# A minibinder against an SsgA family regulator

The target was an SsgA family sporulation/cell division regulator from Actinomycetota.

Target sequence: MSSSTTVSAELGLRLVVPGRPAVPLLAGLDYASDDPYAIRMTFYVGNDDPVEWIFARELLTVGIVRPVGDGDVRVGPGTDRILHISLSSPFGTALFEVPLAPLADFLHQTYRLVSAGHESEFVDIDVELENLLWPS

Starting binder: PITKEEIREIIDEFLPPESGPLLAAVEFMSDRAALRFAEMAAPYYFPDPDERERFIERLREAAQ

The predicted pose of the binder on its target:
């Protein structure tokens, strides 16, 4: 592998608060072929302090068609071409409404870069084992 | 410097019935990001300008 290739997109999403207007958020989506299982979602809450979430790519992809969960994260179809992402904590659950079309387009571009089932071909296991066995 | 635990307490003080989603979101942030998020979100949670100002002042006082 001579280089890492990336896919990026930007979308607006909404944090749902029952009985109050939803909070609009701007989010960046990033994917890199040298981290092929993961999607990085970056929420912008000011210029200096972005919030980063890491999602399994497969979790988001499956969540487009049916409810699915992994630990504190649940993804599933909403209404009106919206995807629901919920993050659960001991203090409550944050529900985000994500526009389906731009998310699906972003995921499609990531699969053009690294096909489903071929992610391991983009990870250098010998380098990873050396780092575990002989850390600096 | 304010911690997200302190921010969570302030949010709950001002919005106990509606605070769950905001509290959950803050848990997944750093202390600094949580403060910025609470300030950014305040107009959406507090349409009353006086209550909004009290909430923001409370955050600022705790952050000093």
């Amino acid at each position: 592998m001579s280089s890492s290739t990336t896919v990026s997109a930007e979308l607006g999403l909404r944090l749902v608060v029952p009985g109050r207007p939803a909070v609009p958020l701007l989010a960046g989506l990033d994917y890199a072929s040298d981290d092929p299982y993961a999607i990085r979602m970056t929420f912008y809450v000011g210029n200096d302090d972005p919030v980063e979430w890491i999602f399994a790519r497969e979790l988001l992809t499956v969540g487009i068609v049916r409810p699915v969960g992994d630990g504190d994260v649940r993804v599933g179809p909403g209404t009106d071409r919206i995807l629901h992402i919920s993050l659960s904590s001991p203090f409550g659950t944050a529900l985000f409404e994500v526009p389906l079309a731009p998310l699906a387009d972003f995921l499609h571009q990531t699969y053009r870069l690294v096909s489903a089932g071929h992610e391991s071909e983009f990870v250098d296991i010998d380098v990873e084992l050396e780092n575990l066995l002989w850390p600096s | 410097p304010i911690t997200k635990e302190e921010i969570r307490e302030i949010i709950d003080e001002f919005l106990p019935p509606e605070s769950g989603p905001l509290l959950a979101a803050v848990e997944f942030m750093s202390d600094r990001a949580a403060l910025r998020f609470a300030e950014m979100a305040a107009p959406y949670y507090f349409p009353d300008p006086d209550e909004r100002e009290r909430f923001i002042e409370r955050l600022r006082e705790a952050a000093q």

All structures and outcomes here are computed predictions, and none was measured in a laboratory.

## 1. G20P + R32L

Binder Gly20 grazed target Phe91, Gly92 and Thr93, while binder Arg32 formed a salt bridge with target Asp49. The mutant was predicted to be tolerated, and the starting design remained the current lead. Pro20 made the same faint contacts, and Leu32 lay against target Asp48 and Asp49. A new hydrogen bond from binder Ser30 to Asp49 may have offset the lost charge pair.

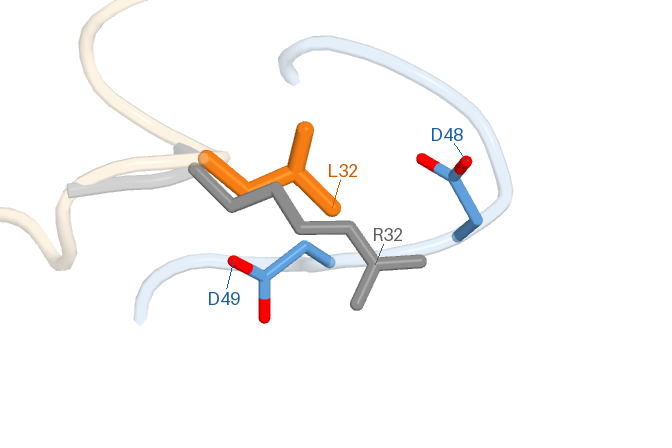
R32L beside target Asp48 and Asp49, with the old side chain gray, the new one orange and target residues blue. In every panel, a dashed line is a polar contact in that particular model; the text counts only contacts that most of the models share.

## 2. R8L + M40F

Binder Arg8 rested on target Phe91, and binder Met40 on target Val23. This pair ranked worse. Leu8 kept its partner and Phe40 also reached target Leu25, but binder Phe28 lost contact with target Ser88 and Ser89. Extra hydrophobic contact at one site may not have repaid the disturbance at another.

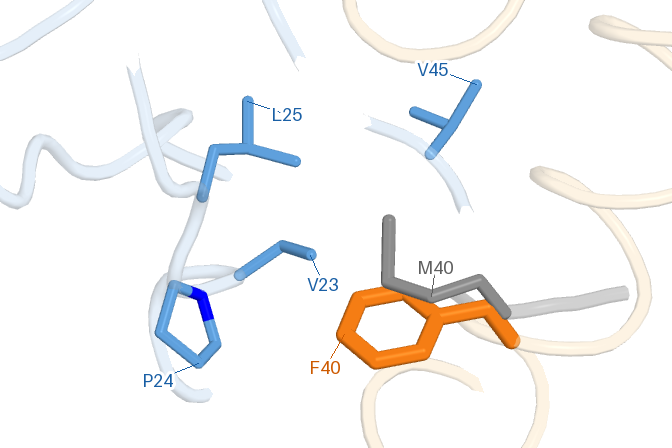
M40F near target Val23, Pro24, Leu25 and Val45.

## 3. P21K + R36M

Binder Pro21 lightly touched target Leu15, Val16, Pro18, Thr93 and Ala94, and binder Arg36 lay on target Val45. A large loss was predicted, with no reliable placement of the binder. A long, charged lysine may have fitted poorly in that mostly nonpolar spot, although the two changes could not be separated.

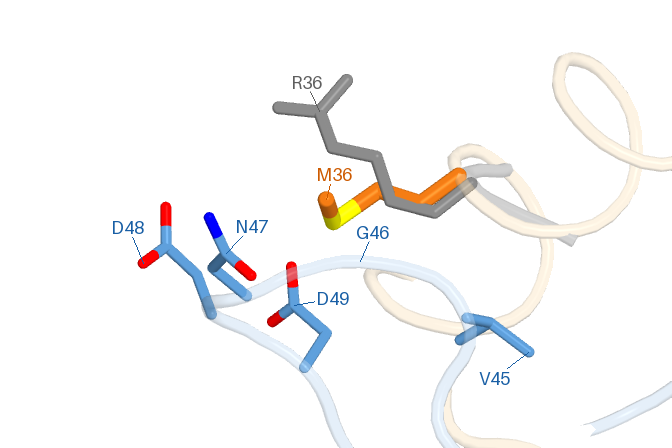
R36M laid onto the earlier design's pose, beside target Val45, Asp48 and Asp49.

## 4. R32Q + R36E

These changes replaced the binder arginines that met target Asp49 and Val45, respectively. The mutant was predicted to bind worse. Gln32 still touched Asp49, but without a salt bridge. Glu36 hydrogen-bonded to the backbone of target Asn47, yet brought its negative charge close to target Asp48. Since losing Arg32 had been tolerated in the first mutant, repulsion from this acidic loop was a plausible cause.

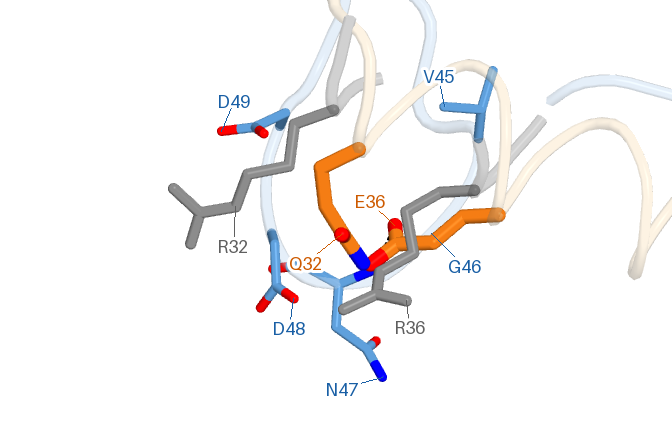
R32Q + R36E beside target Val45, Asn47, Asp48 and Asp49.

## 5. S30P

Binder Ser30, in the loop between the second and third helices, had no lasting contact with the target. Proline there was predicted to be highly advantageous, and the mutant became the current lead. Pro30 only brushed target Val51, but binder Phe28 gained a backbone hydrogen bond to target Trp53 while leaving Ser89. Proline restricts the backbone, so it probably held the loop in a shape that presented Phe28 well.

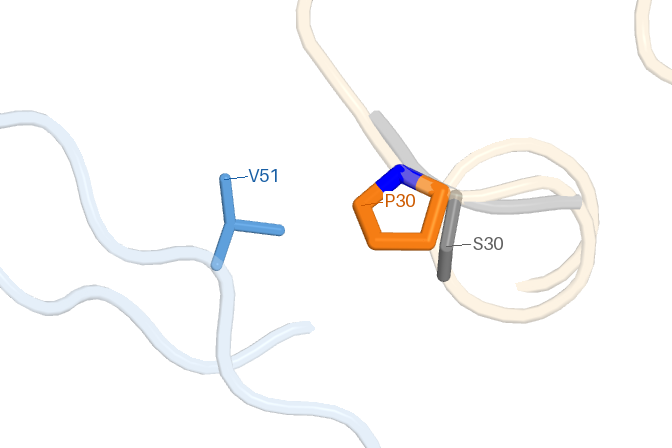
S30P next to target Val51.

## 6. F28L + R32Q + F37Y + Y45K

Binder Phe28 sat among target Trp53, Asp72, Leu87 and Ser88, and binder Arg32 paired with target Asp48 and Asp49. Binder Phe37 covered target Leu15, Leu25 and Val45, while binder Tyr45 touched target Val17 and Val23 and made a backbone hydrogen bond to Arg20. The combination was predicted to be severely damaging, and no dependable complex emerged. Altering three aromatic residues and a charge pair probably removed too much support at once.

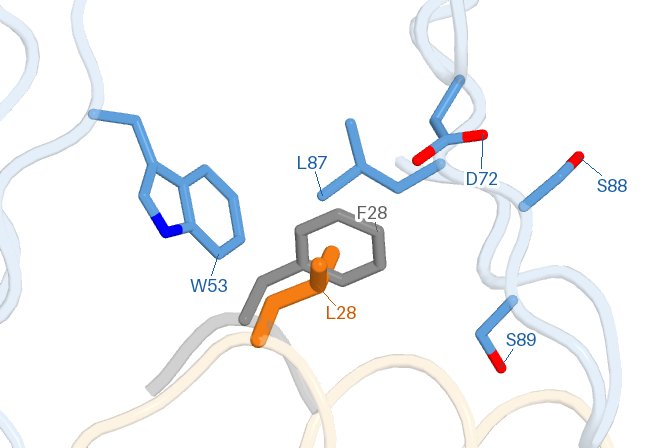
F28L laid onto the earlier design's pose, among target Trp53, Asp72, Leu87 and Ser88.

## 7. P16G + R36S

Binder Pro16 made no steady target contact. Binder Arg36 lay on target Val45 and by now formed salt bridges with Asp48 and Asp49. The mutant ranked better and took over as the current lead. Ser36 kept the Val45 contact without the salt bridges, and Gly16 stayed off the target. The contacts did not explain the gain, but suggested that those charge pairs were dispensable.

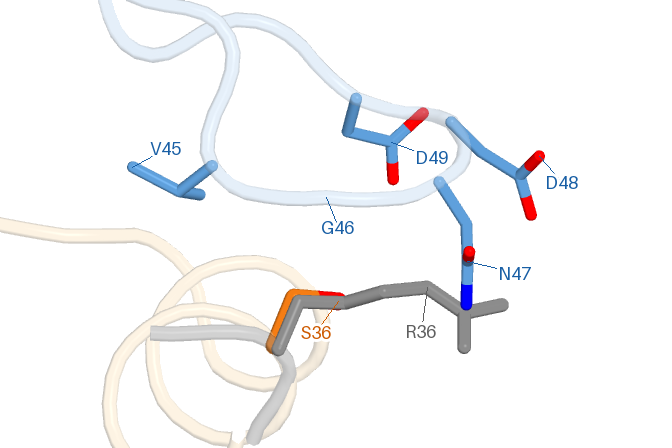
R36S beside target Val45, Asp48 and Asp49.

## 8. A25V + M40Y

Binder Ala25 scarcely reached target Leu15, Trp53, Ala94 and Phe96, and binder Met40 lay on target Val23. Predicted binding was essentially unchanged, so the current lead was kept. Val25 settled against Leu15 and Phe96. Tyr40 spread over target Val23, Pro24 and Leu25 and hydrogen-bonded to the Pro24 backbone. Both side chains appeared to fit, but the added contact brought no clear benefit.

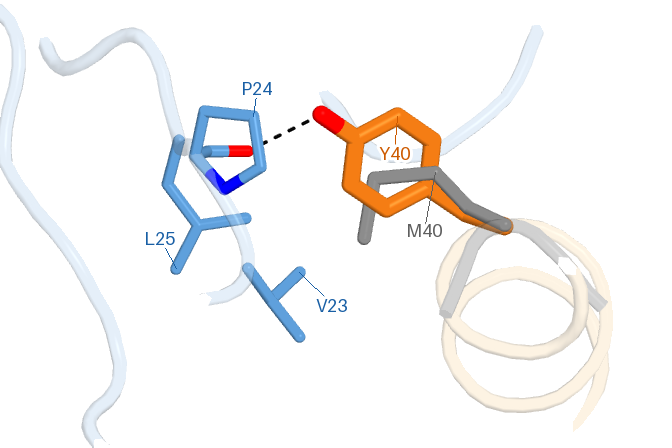
M40Y over target Val23, Pro24 and Leu25.

## 9. L23I + A25Q + A41L + Y44H

Binder Leu23 touched target Phe91, and binder Ala25 faced the hollow by target Leu15 and Phe96. Binder Ala41 and Tyr44 shared target Val23, with Tyr44 also covering Pro24. The mutant ranked far worse. Ile23 kept its partner, Gln25 hydrogen-bonded to the target Val16 backbone, Leu41 reached Leu15, and His44 made a backbone hydrogen bond to target Arg20 but left Pro24. Binder Glu18, Ala24 and Glu27 lost contacts, suggesting that the larger residues at 25 and 41 had shifted the second helix.

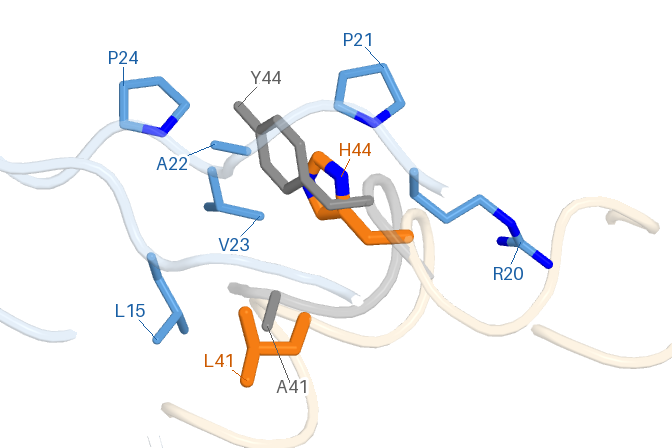
A41L + Y44H near target Leu15, Arg20, Val23 and Pro24.

## 10. E27R + F28I

Binder Glu27 rested on target Ser89 and Phe91, next to binder Phe28 in its site by target Trp53 and Leu87. These changes were predicted to weaken binding greatly, leaving the binder's position uncertain. Like leucine earlier, isoleucine may have been a poor substitute for the flat ring, though the charge reversal at 27 could also have contributed.

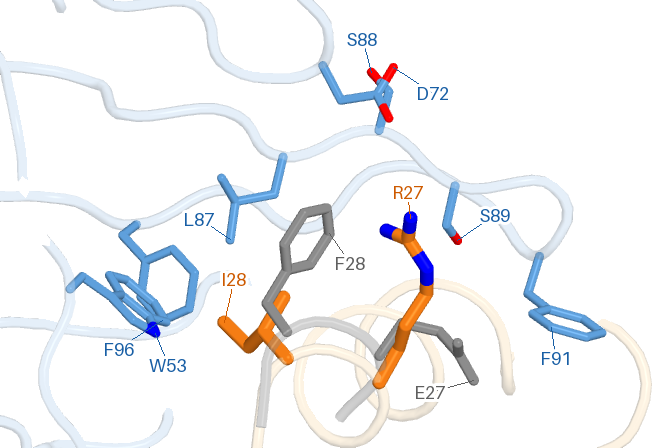
E27R + F28I near target Trp53, Leu87, Ser89 and Phe91.

## 11. R8K + S36R + M40E + Y45F

Binder Arg8, Ser36, Met40 and Tyr45 touched target Phe91, Val45, Val23 and Val17, respectively, and the Tyr45 backbone bonded to target Arg20. The result was a large predicted loss. Arg36 stayed on Val45, and Phe45 kept the backbone bond while moving to Val23. Lys8 only skimmed Phe91, and Glu40 left Val23 altogether. A carboxylate was probably ill suited to that nonpolar patch, although no change was tested alone.

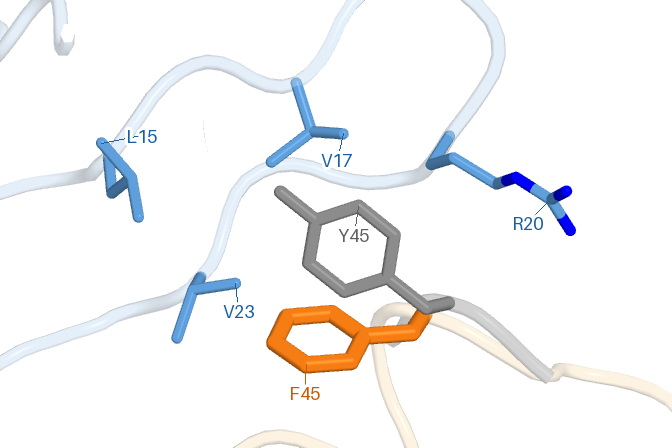
Y45F near target Leu15, Val17, Arg20 and Val23.

## 12. A24I + S36T + F37M + Y44F

Binder Ala24 lay against target Gly92, Thr93 and Ala94. Binder Ser36 met target Val45, binder Phe37 covered target Leu15, Leu25 and Val45, and binder Tyr44 lay on target Val23 and Pro24. The mutant was predicted to bind far worse, and could not be placed with confidence. Isoleucine may have been too bulky where the helix ran close to the target strand, and losing the Phe37 ring may have added to the cost.

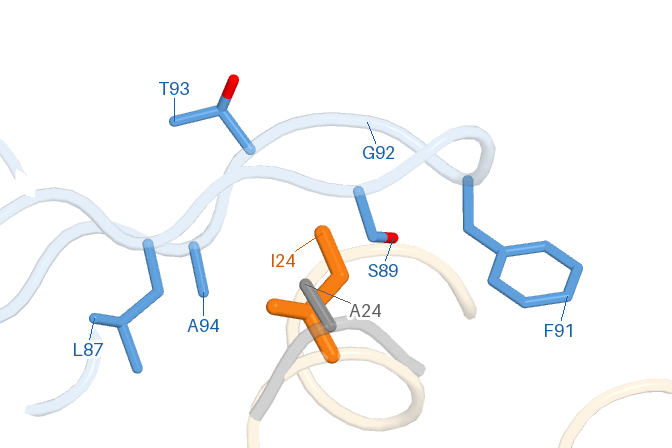
A24I near target Phe91, Gly92, Thr93 and Ala94.

## 13. P17A + A25I + F28R + S36R

Binder Pro17 had no steady partner, while binder Ala25, Phe28 and Ser36 lay by target Leu15, Trp53 and Val45, respectively. Together the changes were predicted to be very damaging. Ala17 remained off the target, and Ile25 contacted target Leu15, Trp53, Ala94 and Phe96. Arg28 kept the backbone bond to Trp53 and paired with target Asp72, while Arg36 paired with target Asp48. The new salt bridges may not have repaid the cost of putting a charge in the phenylalanine's place.

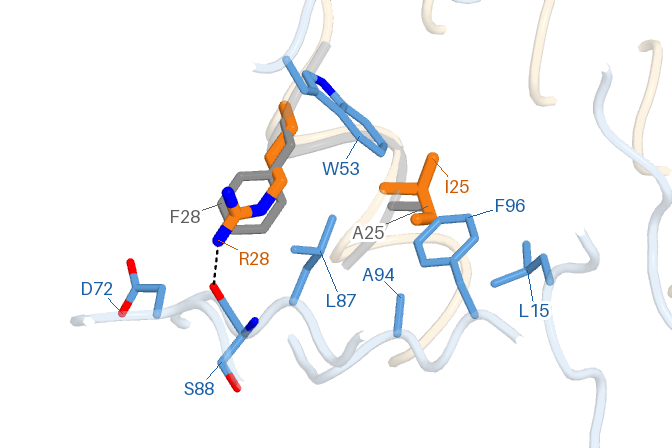
A25I + F28R among target Leu15, Trp53, Asp72, Leu87 and Phe96.

## 14. E18N + A25V

Binder Glu18 formed a salt bridge with target Arg20, and binder Ala25 fell just short of target Leu15 and Phe96. The pair gave a predicted gain and became the current lead. Val25 packed against both residues, while Asn18 had no steady partner. Binder Arg32 gained a salt bridge with target Asp48, and binder Pro47 met Arg20 as binder Tyr45 lost its backbone bond there. Filling the hollow may have helped, but valine had brought no gain alongside M40Y, so it could not take sole credit.

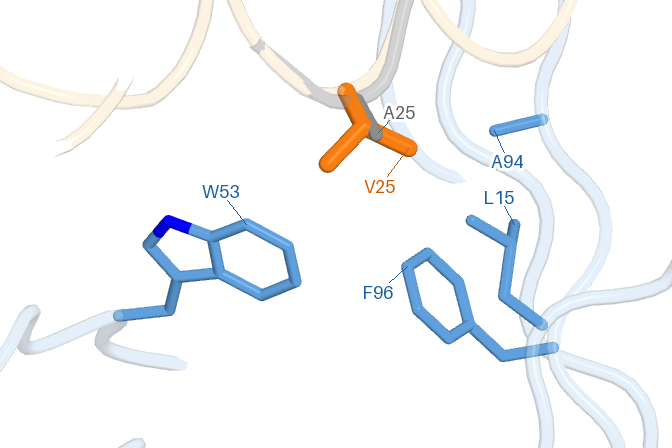
A25V facing target Leu15, Trp53, Ala94 and Phe96.

## 15. I7M + S19G + M40Y + Y45F

Binder Ile7 and Ser19 made no lasting target contact, binder Met40 lay on target Val23, and binder Tyr45 on target Val17. The mutant was predicted to strengthen binding and was carried forward as the current lead. Met7 and Gly19 stayed off the target, Phe45 kept Val17, and binder Ala41 returned to Val23. Tyr40 covered Val23 and Leu25 and hydrogen-bonded to the target Pro24 backbone. That pairing of ring and hydroxyl suited an exposed strand, though its earlier neutral result suggested that any benefit depended on the accompanying changes.

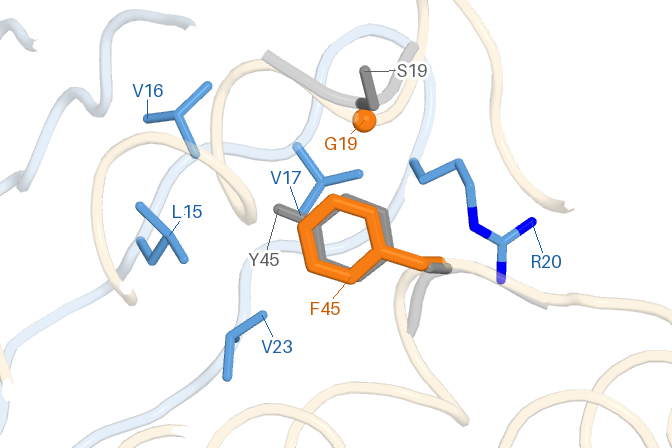
S19G + Y45F near target Leu15, Val16, Val17, Arg20 and Val23.

## 16. M29S + F46W

Binder Met29 rested on target Val51, and binder Phe46 grazed target Arg20. This mutant ranked worse. Ser29 and Trp46 kept those partners, but binder Ala24 lost target Gly92 and binder Val25 left target Leu15 and Phe96. The loop residue at 29 may have helped to seat the preceding helix.

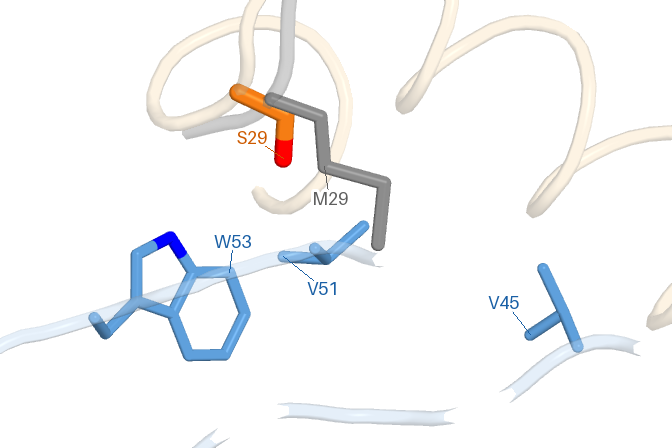
M29S near target Val45, Val51 and Trp53.

## 17. R8E + P21G + M29W + R32K

Binder Arg8 lay on target Phe91, and binder Pro21 brushed target Val16, Pro18, Thr93 and Ala94. Binder Met29 touched target Val51, and binder Arg32 paired with target Asp49. A large loss was predicted. Trp29 spread across target Phe43, Val45, Val51 and Trp53, but Glu8 and Gly21 made only faint contact and Lys32 no steady one. Binder Ala24 and Val25 lost the same contacts as with M29S, so the bulky ring or the flexible glycine may have unseated their helix.

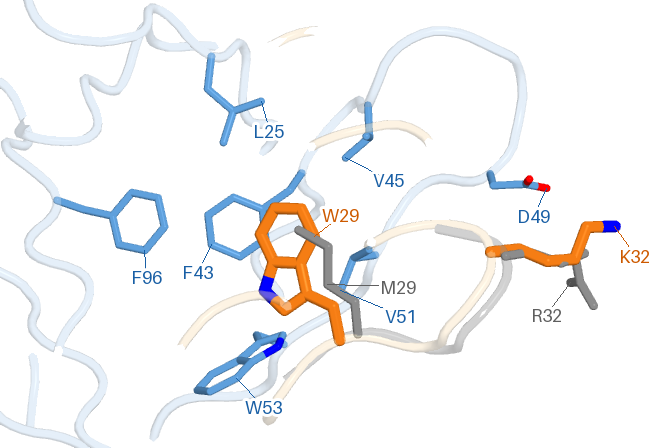
M29W + R32K near target Phe43, Val45, Asp49, Val51 and Trp53.

## What the target wants from a binder

The best design was mutant 15, carrying I7M + P16G + E18N + S19G + A25V + S30P + R36S + M40Y + Y45F. It ranked far better than the start, and its interface was predicted with confidence.

Final binder: PITKEEMREIIDEFLGPNGGPLLAVVEFMPDRAALSFAEYAAPYFFPDPDERERFIERLREAAQ

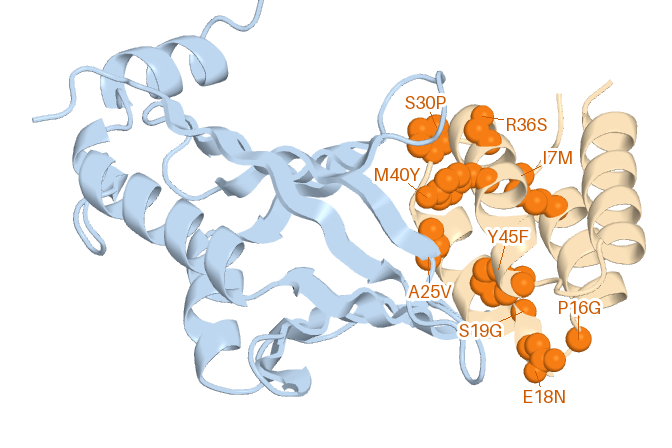
The final complex, with the target pale blue, the binder pale orange and side chains that differ from the start as orange spheres.

The predictions favored a largely nonpolar interface carried by two helices. On the second helix, they favored phenylalanine at 28 against target Trp53 and Leu87, a small alanine at 24 against target Gly92 to Ala94, and valine at 25 against target Leu15 and Phe96. Binder Arg8, Leu23 and Glu27 surrounded target Phe91. In the following loop, methionine at 29 met target Val51, and proline at 30 gave the only gain traceable to a single change.

On the third helix, the favored design used aromatic residues at 37, 40, 44 and 45, with a small alanine at 41, to cover target Leu15, Val17, Val23, Pro24 and Leu25. Arginine at 32 and serine at 36 met the target's acidic Asp49 and Asp48, although salt bridges were often dispensable.

The predictions disfavored mutants that replaced binder Pro21, Phe28, Met29 or Phe37, added bulk at 24 or 41, went beyond valine at 25, or placed an acid at 36 or 40. These warnings all came from combined changes, so each remained an inference.